The target was the sulfur carrier protein ThiS from Dermatophilaceae: MPDPAHDHHLHAAPDEAPVDADPVGAVRVHVNDEPRTVATGTTCRDLVADLTGRAIGDDGRPLEGPGLGSALAVDGEVVPRGAWALTPLTDGARLEFVTAVQGG

The starting binder was an antibody Fv: VH: EVKLVESGGGLVQPGGSLKLSCAASGINFSDHSMSWVRQTPEKRLEWVAYISKKGKNKYYPDTVKGRFTISRDNAKNSLYLQMSSLRSEDTAMYYCARNLFPYGPYSEDDVWGAGTTVTVSS VL: DIQMTQSPSSLSASLGGKVTITCKASQDLFNDVAWYQHKPGKGPRLLIQYASKLRPDIPSRFTGSGSGRDYSFSISNLEPEDIAIYYCLQDFFDATFGGGTQLEIK

Predicted complex (target, then binder):
């Protein structure tokens, strides 16, 4: 019986690029130094909604409940909440996202 | 006419408990988030609780977290605030409010009741 | 927590006059500031949100301005109905009211 895949295990596996059914529609960013792949056309607002689990309006405020105290910078420049919905993520962008969850 | 009417206030000793009610009429109650806000004897306003339309999400400031519980019964058009471990600094006029955090300039206006008084004193 | 320092705590002005109330925050609020009017025996009433956006049906003699940590609220052409306590509110993180300003008209 042949030994199919077990004979060739190597310690140095290559860095895996995401294997996506539609890579044409995707961009890669970093959020707080962690890589993420998002669909082309994903905005800063969409990212903040995903990171916080809160529905975020076109003005960057939560649709319900108290404010999160969130701030976002893209490539070292602060993006105002009012611009989040109009600011698509670009390939290679480096984002810094913070909230005032700690209080104080 | 939209009305919110608070009840259940009274005199209670420190460490005691009290449950406030807010009856809503003239609105579609289940379509609105609700809050409790209090006014102290020094005339300061303090937000104390928020509950989403369906009651799934509840938020409190650190000053009351763990001691106060907001709840709602949408079938009865009623909002509640269960207060426990009461302190003298909880003495206030308590208001229920619709849409304390209105989203956008075109959201419906806030609606407030006239309040119910809680006095925590030995 | 975000502190809101509201000034003055009380003021008195003439009918038809103008008053200005200020709030200073302990950190930047990005215009997440509202102004409320509170009369005895009634609940508070929202006048202004987002620092300067007047709510529908509120007269234009009420105005708000400011940015960063410093916000102002003014009432012009004072009327007797304006006697109340006025509060700023930040809702950038949770919600914190200023200490309030009692307005009297003499």
């Amino acid at each position: 019986m042949p030994d199919p895949a077990h004979d060739h295990h190597l310690h140095a596996a290559p860095d895996e690029a995401p294997v996506d059914a539609d890579p044409v529609g995707a961009v890669r960013v970093h959020v707080n130094d962690e890589p993420r792949t998002v669909a082309t056309g994903t905005t800063c607002r969409d990212l903040v909604a995903d990171l916080t689990g809160r529905a975020i309006g076109d003005d960057g405020r939560p649709l319900e409940g108290p404010g999160l105290g969130s701030a976002l910078a893209v490539d070292g420049e602060v993006v105002p909440r009012g611009a989040w919905a109009l600011t698509p993520l670009t390939d290679g962008a480096r984002l810094e996202f913070v909230t005032a969850v700690q209080g104080g | 006419e939209v009305k919110l009417v608070e009840s259940g206030g009274g005199l209670v000793q420190p460490g005691g408990s009290l449950k406030l009610s807010c009856a809503a009429s003239g609105i579609n109650f289940s379509d609105h988030s609700m809050s409790w806000v209090r006014q102290t004897p020094e005339k300061r306003l303090e937000w104390v609780a928020y509950i989403s339309k369906k009651g799934k999400n509840k938020y409190y400031p650190d000053t009351v977290k763990g001691r106060f519980t907001i709840s709602r019964d949408n079938a009865k058009n009623s909002l509640y605030l269960q207060m426990s471990s009461l302190r003298s600094e909880d003495t206030a006029m308590y208001y229920c409010a619709r849409n304390l955090f209105p989203y956008g300039p075109y959201s419906e206006d806030d609606v407030w009741g006239a309040g119910t008084t809680v006095t925590v004193s030995s | 927590d975000i502190q809101m320092t509201q000034s003055p705590s009380s003021l008195s002005a003439s009918l038809g006059g103008k008053v200005t109330i200020t709030c200073k925050a302990s950190q930047d609020l990005f215009n997440d500031v509202a102004w409320y009017q509170h009369k005895p025996g009634k609940g508070p009433r929202l006048l202004i949100q987002y620092a300067s956006k007047l709510r529908p049906d509120i007269p234009s003699r009420f105005t708000g301005s400011g940015s960063g940590r410093d916000y102002s609220f003014s009432i012009s052409n004072l009327e007797p109905e304006d006697i109340a306590i006025y509060y700023c509110l930040q809702d950038f993180f949770d919600a914190t009211f200023g200490g309030g300003t009692q307005l009297e008209i003499k």

The site centred on the target's glycine-rich loop from Arg61 to Gly69, flanked by Arg54, the helical Arg81 and the segment from Ala100 to Gln102. Binder residues are labelled VH or VL, unlabelled residues belong to the target, and numbering is sequential along each chain. All structures were predicted, and every effect reflects a computed assessment of the interface rather than a measurement.

## Round 1: VH Tyr59→Leu and VL Phe93→Tyr

In the starting design, which served as the first working design, VH Tyr59 rested on Pro66, and VL Phe93 lay against Gly69, Ala100 and Val101. With both mutated, predicted affinity fell sharply. The variant could not be placed reliably on the target, and the pair was discarded with neither mutation singled out.

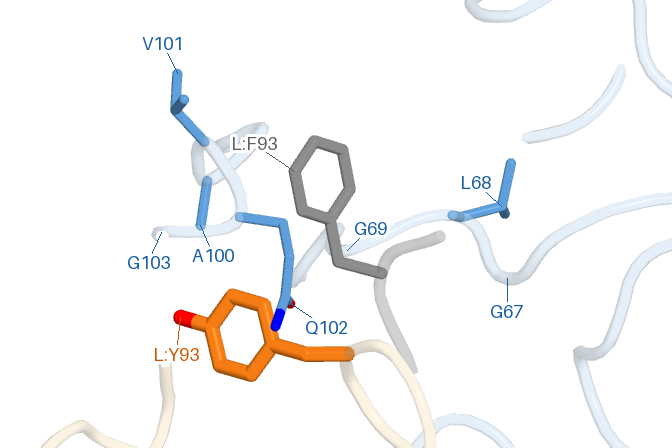
VL Phe93→Tyr is shown with the old side chain gray, the new one orange, and target residues including Gly69, Ala100 and Val101 blue. Only one of the repeated predictions is pictured each time, with dashes for its possible hydrogen bonds; the description keeps to bonds found in a majority of the models.

## Round 2: VH Tyr59→Asn

A small amide replaced the ring that touched Pro66. This variant was predicted to bind far worse, had no dependable pose and was dropped. Aromatic faces stack well on proline, and asparagine probably could not supply that surface.

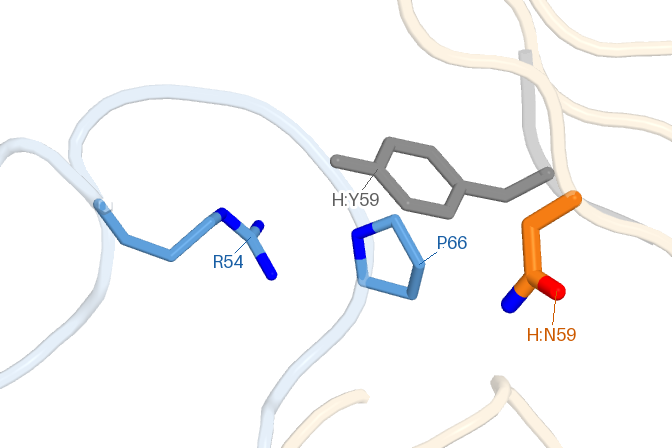
VH Tyr59→Asn is laid onto the earlier pose beside Arg54 and Pro66.

## Round 3: VH Phe101→Leu and VL Phe93→Leu

VH Phe101 covered Gly65 and Pro66, while VL Phe93 met Gly69, Ala100 and Val101. The modelled interface deteriorated severely, and neither leucine was kept. No convincing complex emerged. A branched side chain may cover exposed backbone less well than a flat ring, although the two effects were not separated.

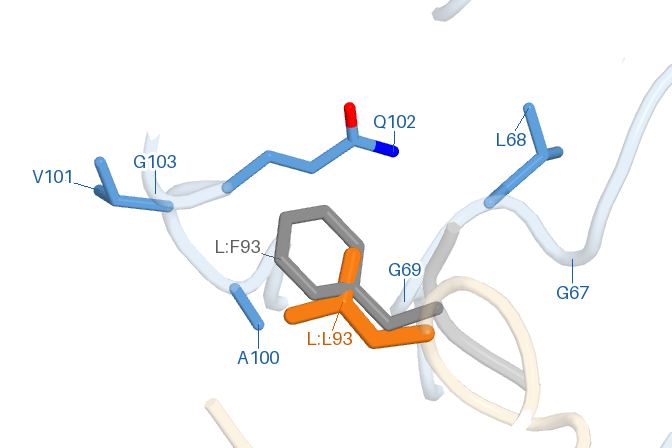
VL Phe93→Leu appears with Gly67 to Gly69 and Ala100 to Gly103.

## Round 4: VL Leu29→Val

This mutation shortened a CDR-L1 residue that had no persistent contact with the target. The predicted effect was strongly negative, so leucine stayed. The variant's pose was uncertain, and direct contacts offered no explanation. Leucine may have supported the shape of its own loop.

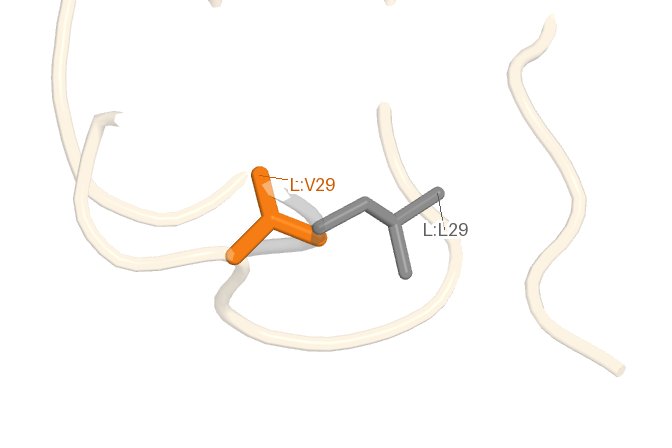
VL Leu29→Val is shown with no target residue near enough to draw.

## Round 5: VH Lys56→Asn

VH Lys56, in CDR-H2, made no lasting contact with the target. Predicted affinity rose with asparagine, which entered the working design. The new residue also stayed clear of the target, but VL Phe93 gained contact with Leu68. Removing a positive charge may have suited a site bearing several arginines.

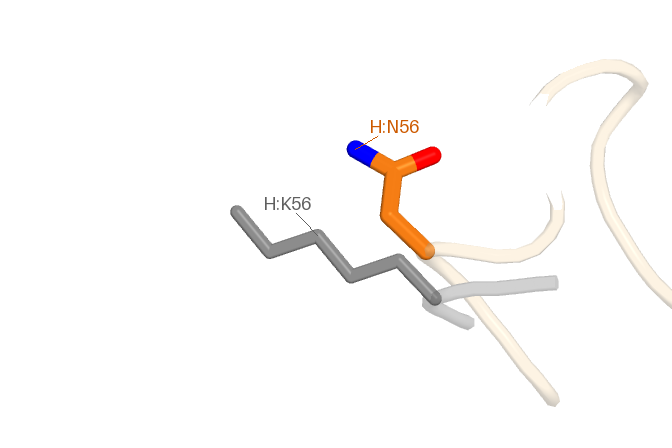
VH Lys56→Asn is shown without target residues, none being close enough.

## Round 6: VL Phe93→Tyr

The mutation added a hydroxyl to a ring that now touched Leu68, Gly69, Ala100 and Gln102. Predicted affinity was far lower, and the change was rejected. No reliable pose remained, perhaps because the longer side chain did not fit or buried its hydroxyl without a partner.

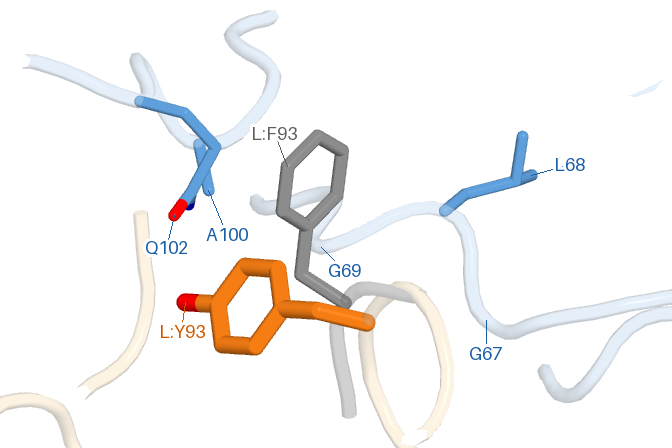
VL Phe93→Tyr is overlaid on the earlier pose near Leu68, Gly69, Ala100 and Gln102.

## Round 7: VL Tyr50→Glu

VL Tyr50, in CDR-L2, lay against Arg61. With glutamate there, predicted affinity was essentially unchanged, and the working design kept tyrosine. Glutamate preserved the packing and added a salt bridge to Arg61, while VH Tyr103 lost contact with Leu63. That loss, or the cost of stripping water from the charges, may have cancelled the gain.

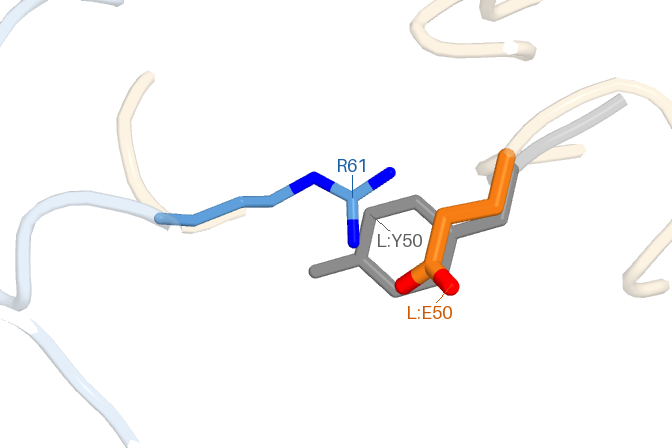
VL Tyr50→Glu is shown beside Arg61.

## Round 8: VL Phe92→Thr

VL Phe92 pressed against Gly69 and Arg81, and its backbone hydrogen-bonded to that of Gly69. The modelled interface deteriorated greatly with threonine, which was not retained. The variant had no well-defined placement, suggesting that the ring helped hold the backbones together or that a β-branched residue distorted CDR-L3.

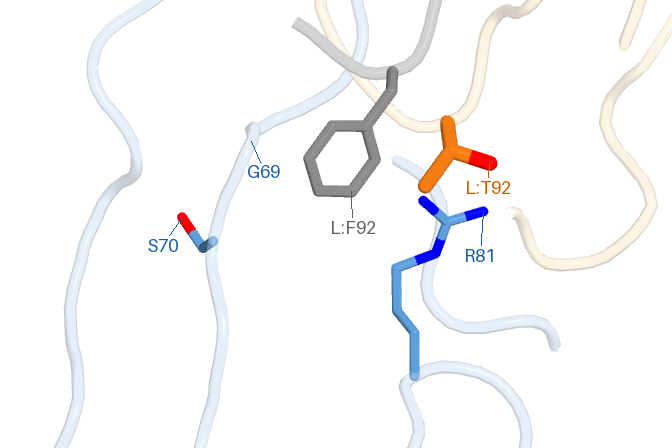
VL Phe92→Thr appears with Gly69, Ser70 and Arg81.

## Round 9: VH Asn57→Tyr, VH Tyr103→Leu and VL Phe30→Gln

VH Tyr103 contacted Asp59, Pro62 and Leu63. VH Asn57 only grazed Glu64, as VL Phe30 did Arg61 and Arg81. The combination was predicted to bind much worse and was set aside.

VL Gln30 packed against and hydrogen-bonded to Arg81, and VL Phe93 reached Val101, but neither new VH residue held a steady contact. Losing the CDR-H3 contacts around Pro62 plausibly outweighed the gains, though no mutation was isolated.

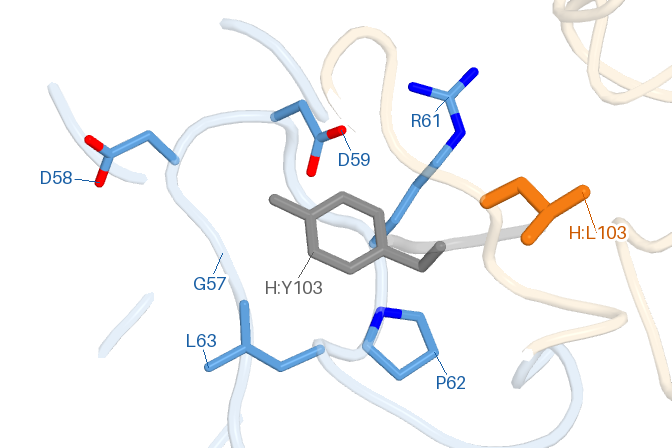
VH Tyr103→Leu is shown with target residues including Asp59, Pro62 and Leu63.

## Round 10: VH Pro102→Val and VH Tyr103→Arg

In CDR-H3, VH Pro102 had no stable target contact, while VH Tyr103 lay on Asp59, Pro62 and Leu63. The modelled interface improved, and both mutations were carried forward.

VH Val102 touched Glu64. VH Arg103 lay along Arg61 and Pro62, hydrogen-bonded to the backbone of Pro62 and Gly65, and paired its own backbone with that of Leu63. Backbone hydrogen bonds also appeared between VH Phe101 and Gly65 and between VL Phe30 and Arg61, and VL Asp32 packed against Arg61.

In exchange, VH Tyr50 lost its packing against Glu64 and its bond to Gly65, VL Phe93 left Gln102, and the new arginine sat near the like charge of Arg54. Better recognition of the loop's backbone probably repaid these costs, with the credit belonging to the pair.

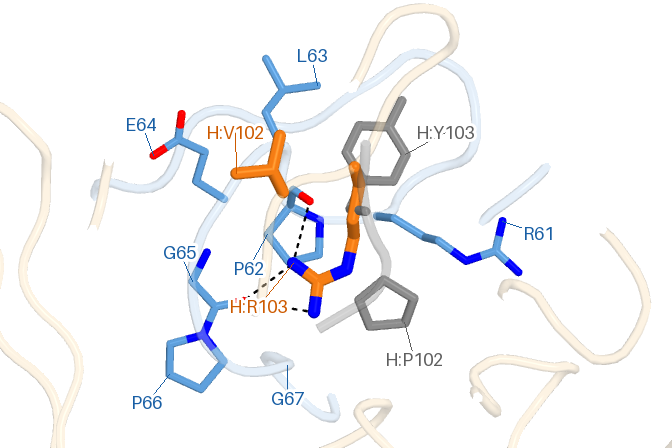
VH Pro102→Val and VH Tyr103→Arg are shown along the loop from Arg61 to Gly67.

## Round 11: VH Tyr59→Leu, VL Asp91→Phe and VL Phe92→Gly

VH Tyr59 now touched Arg54 and Pro66, and VL Asp91 brushed Gly67. VL Phe92 lay against Gly69 and Arg81, with backbone bonds to Leu68 and Gly69. Predicted affinity fell steeply, leaving the working design unchanged. No trustworthy pose was found. Both deleted rings had already proved sensitive to replacement, so their loss was a likely cause.

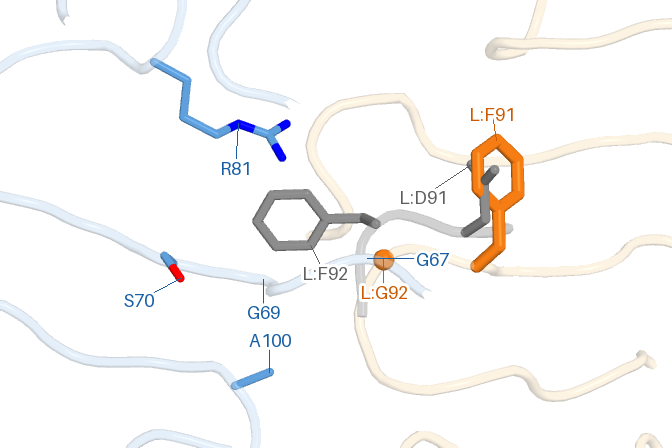
VL Asp91→Phe and VL Phe92→Gly appear with Gly67, Gly69, Ser70, Arg81 and Ala100.

## Round 12: VH Phe101→Thr

VH Phe101 covered Gly65 and Pro66 and shared a backbone hydrogen bond with Gly65. The predicted effect of threonine was heavily negative, and phenylalanine stayed. The variant could not be positioned with confidence. Glycine leaves the main chain exposed, and a broad ring probably covered it as threonine could not.

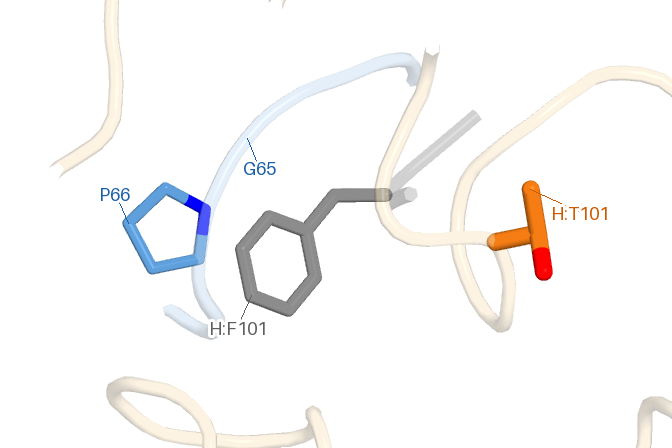
VH Phe101→Thr is superimposed on the earlier pose beside Gly65 and Pro66.

## Round 13: VL Asn31→Lys

VL Asn31 made only glancing contact with Arg61. The lysine variant had much lower predicted affinity and was discarded. Lysine found no steady partner, VH Phe101 lost its bond to Gly65, VH Val102 left Glu64, and VH Arg103 moved away from Arg54. Repulsion from Arg61 may have shifted the loop across the interface.

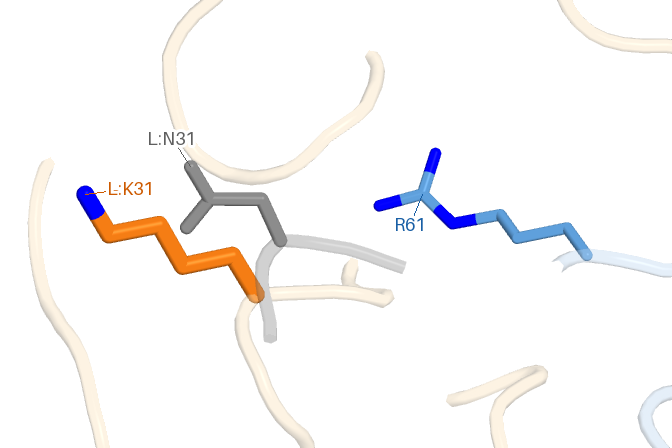
VL Asn31→Lys is shown near Arg61.

## Round 14: VH Tyr50→Phe, VL Phe93→Asp and VL Asp94→Gly

VH Tyr50 hydrogen-bonded to Glu64 and rested on Gly65 and Pro66. VL Phe93 touched Gly69 and Ala100, and VL Asp94 bonded to Gly67 backbone to backbone. This variant was predicted to bind better and became the working design.

VH Phe50 lay across Glu64, Gly65 and Pro66, VL Asp93 still touched Gly69, and VL Gly94 kept the bond to Gly67. VL Asp91 gained its own backbone bond to Gly67, while VH Val102 lost contact with Glu64. Glycine may have let CDR-L3 settle more closely, but the individual contributions were unresolved. In this setting, VL position 93 did not need a ring.

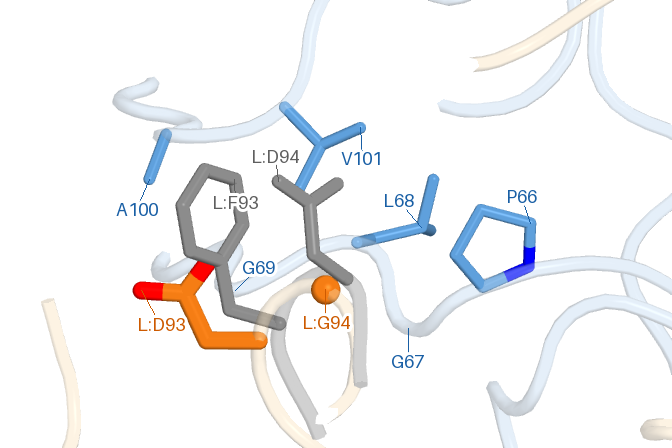
VL Phe93→Asp and VL Asp94→Gly appear with Pro66 to Gly69, Ala100 and Val101.

## Round 15: VH Phe101→Ala and VL Tyr50→Trp

VH Phe101 lay on Gly65 and bonded to its backbone, while VL Tyr50 met Arg61. The modelled interface deteriorated sharply, and the pair was rejected. VL Trp50 still touched Arg61, whereas VH Ala101 had no persistent contact. Given round 12, the missing phenyl ring was the likelier cause, although tryptophan may have contributed.

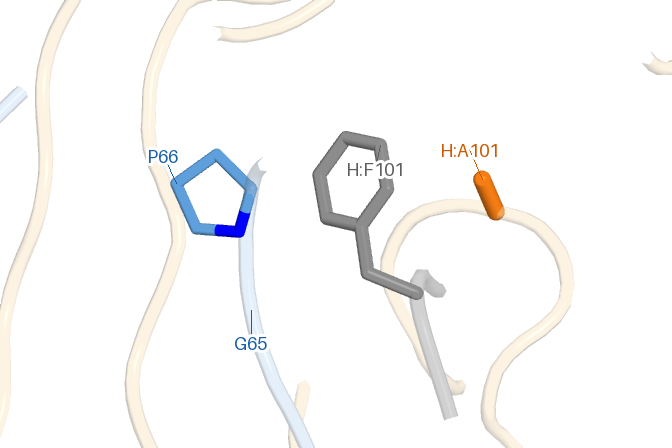
VH Phe101→Ala is shown beside Gly65 and Pro66.

## The final design and the target's preferences

The best design overall came from round 14: VH: EVKLVESGGGLVQPGGSLKLSCAASGINFSDHSMSWVRQTPEKRLEWVAFISKKGNNKYYPDTVKGRFTISRDNAKNSLYLQMSSLRSEDTAMYYCARNLFVRGPYSEDDVWGAGTTVTVSS VL: DIQMTQSPSSLSASLGGKVTITCKASQDLFNDVAWYQHKPGKGPRLLIQYASKLRPDIPSRFTGSGSGRDYSFSISNLEPEDIAIYYCLQDFDGATFGGGTQLEIK

It carried Tyr50→Phe, Lys56→Asn, Pro102→Val and Tyr103→Arg in VH, and Phe93→Asp and Asp94→Gly in VL. Its predicted affinity was far higher than that of the starting design, and its interface was modelled with confidence.

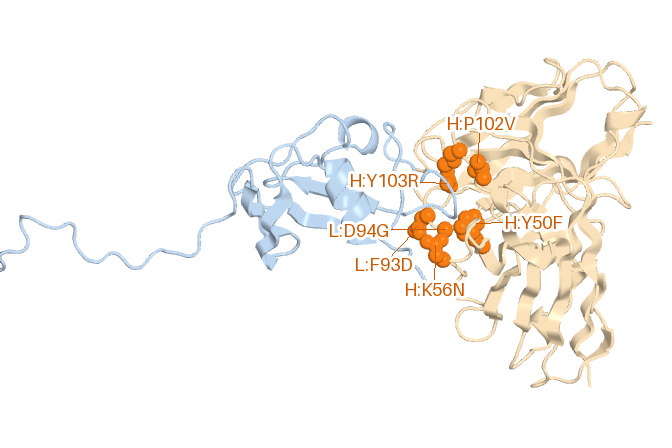
The final complex is shown with the target pale blue, the binder pale orange and the side chains that differ from the start as orange spheres.

The predictions favored a binder that covered the target's loop with aromatic rings and hydrogen-bonded to its backbone. VH Trp47, Phe50, Tyr59 and Phe101 lay around target Gly65 and Pro66, and VL Phe92 covered Gly69 and Arg81. Bonds to the target backbone came from VH Phe101, from the long, polar VH Arg103, and from the main chain at VL positions 91, 92 and 94. Arginine at VH 103 and the smaller residues at VL 93 and 94 were favored as parts of combinations and were never tested alone.

VL Asp32, which was never varied, formed salt bridges with Arg61 and Arg81, and VL position 50 accepted either tyrosine or glutamate against Arg61. The predictions argued against small polar replacements for the rings at VH 59, VH 101 and VL 92. They also disfavored tyrosine at VL 93, lysine at VL 31 near Arg61, and shortening VL Leu29, even though it made no steady contact with the target.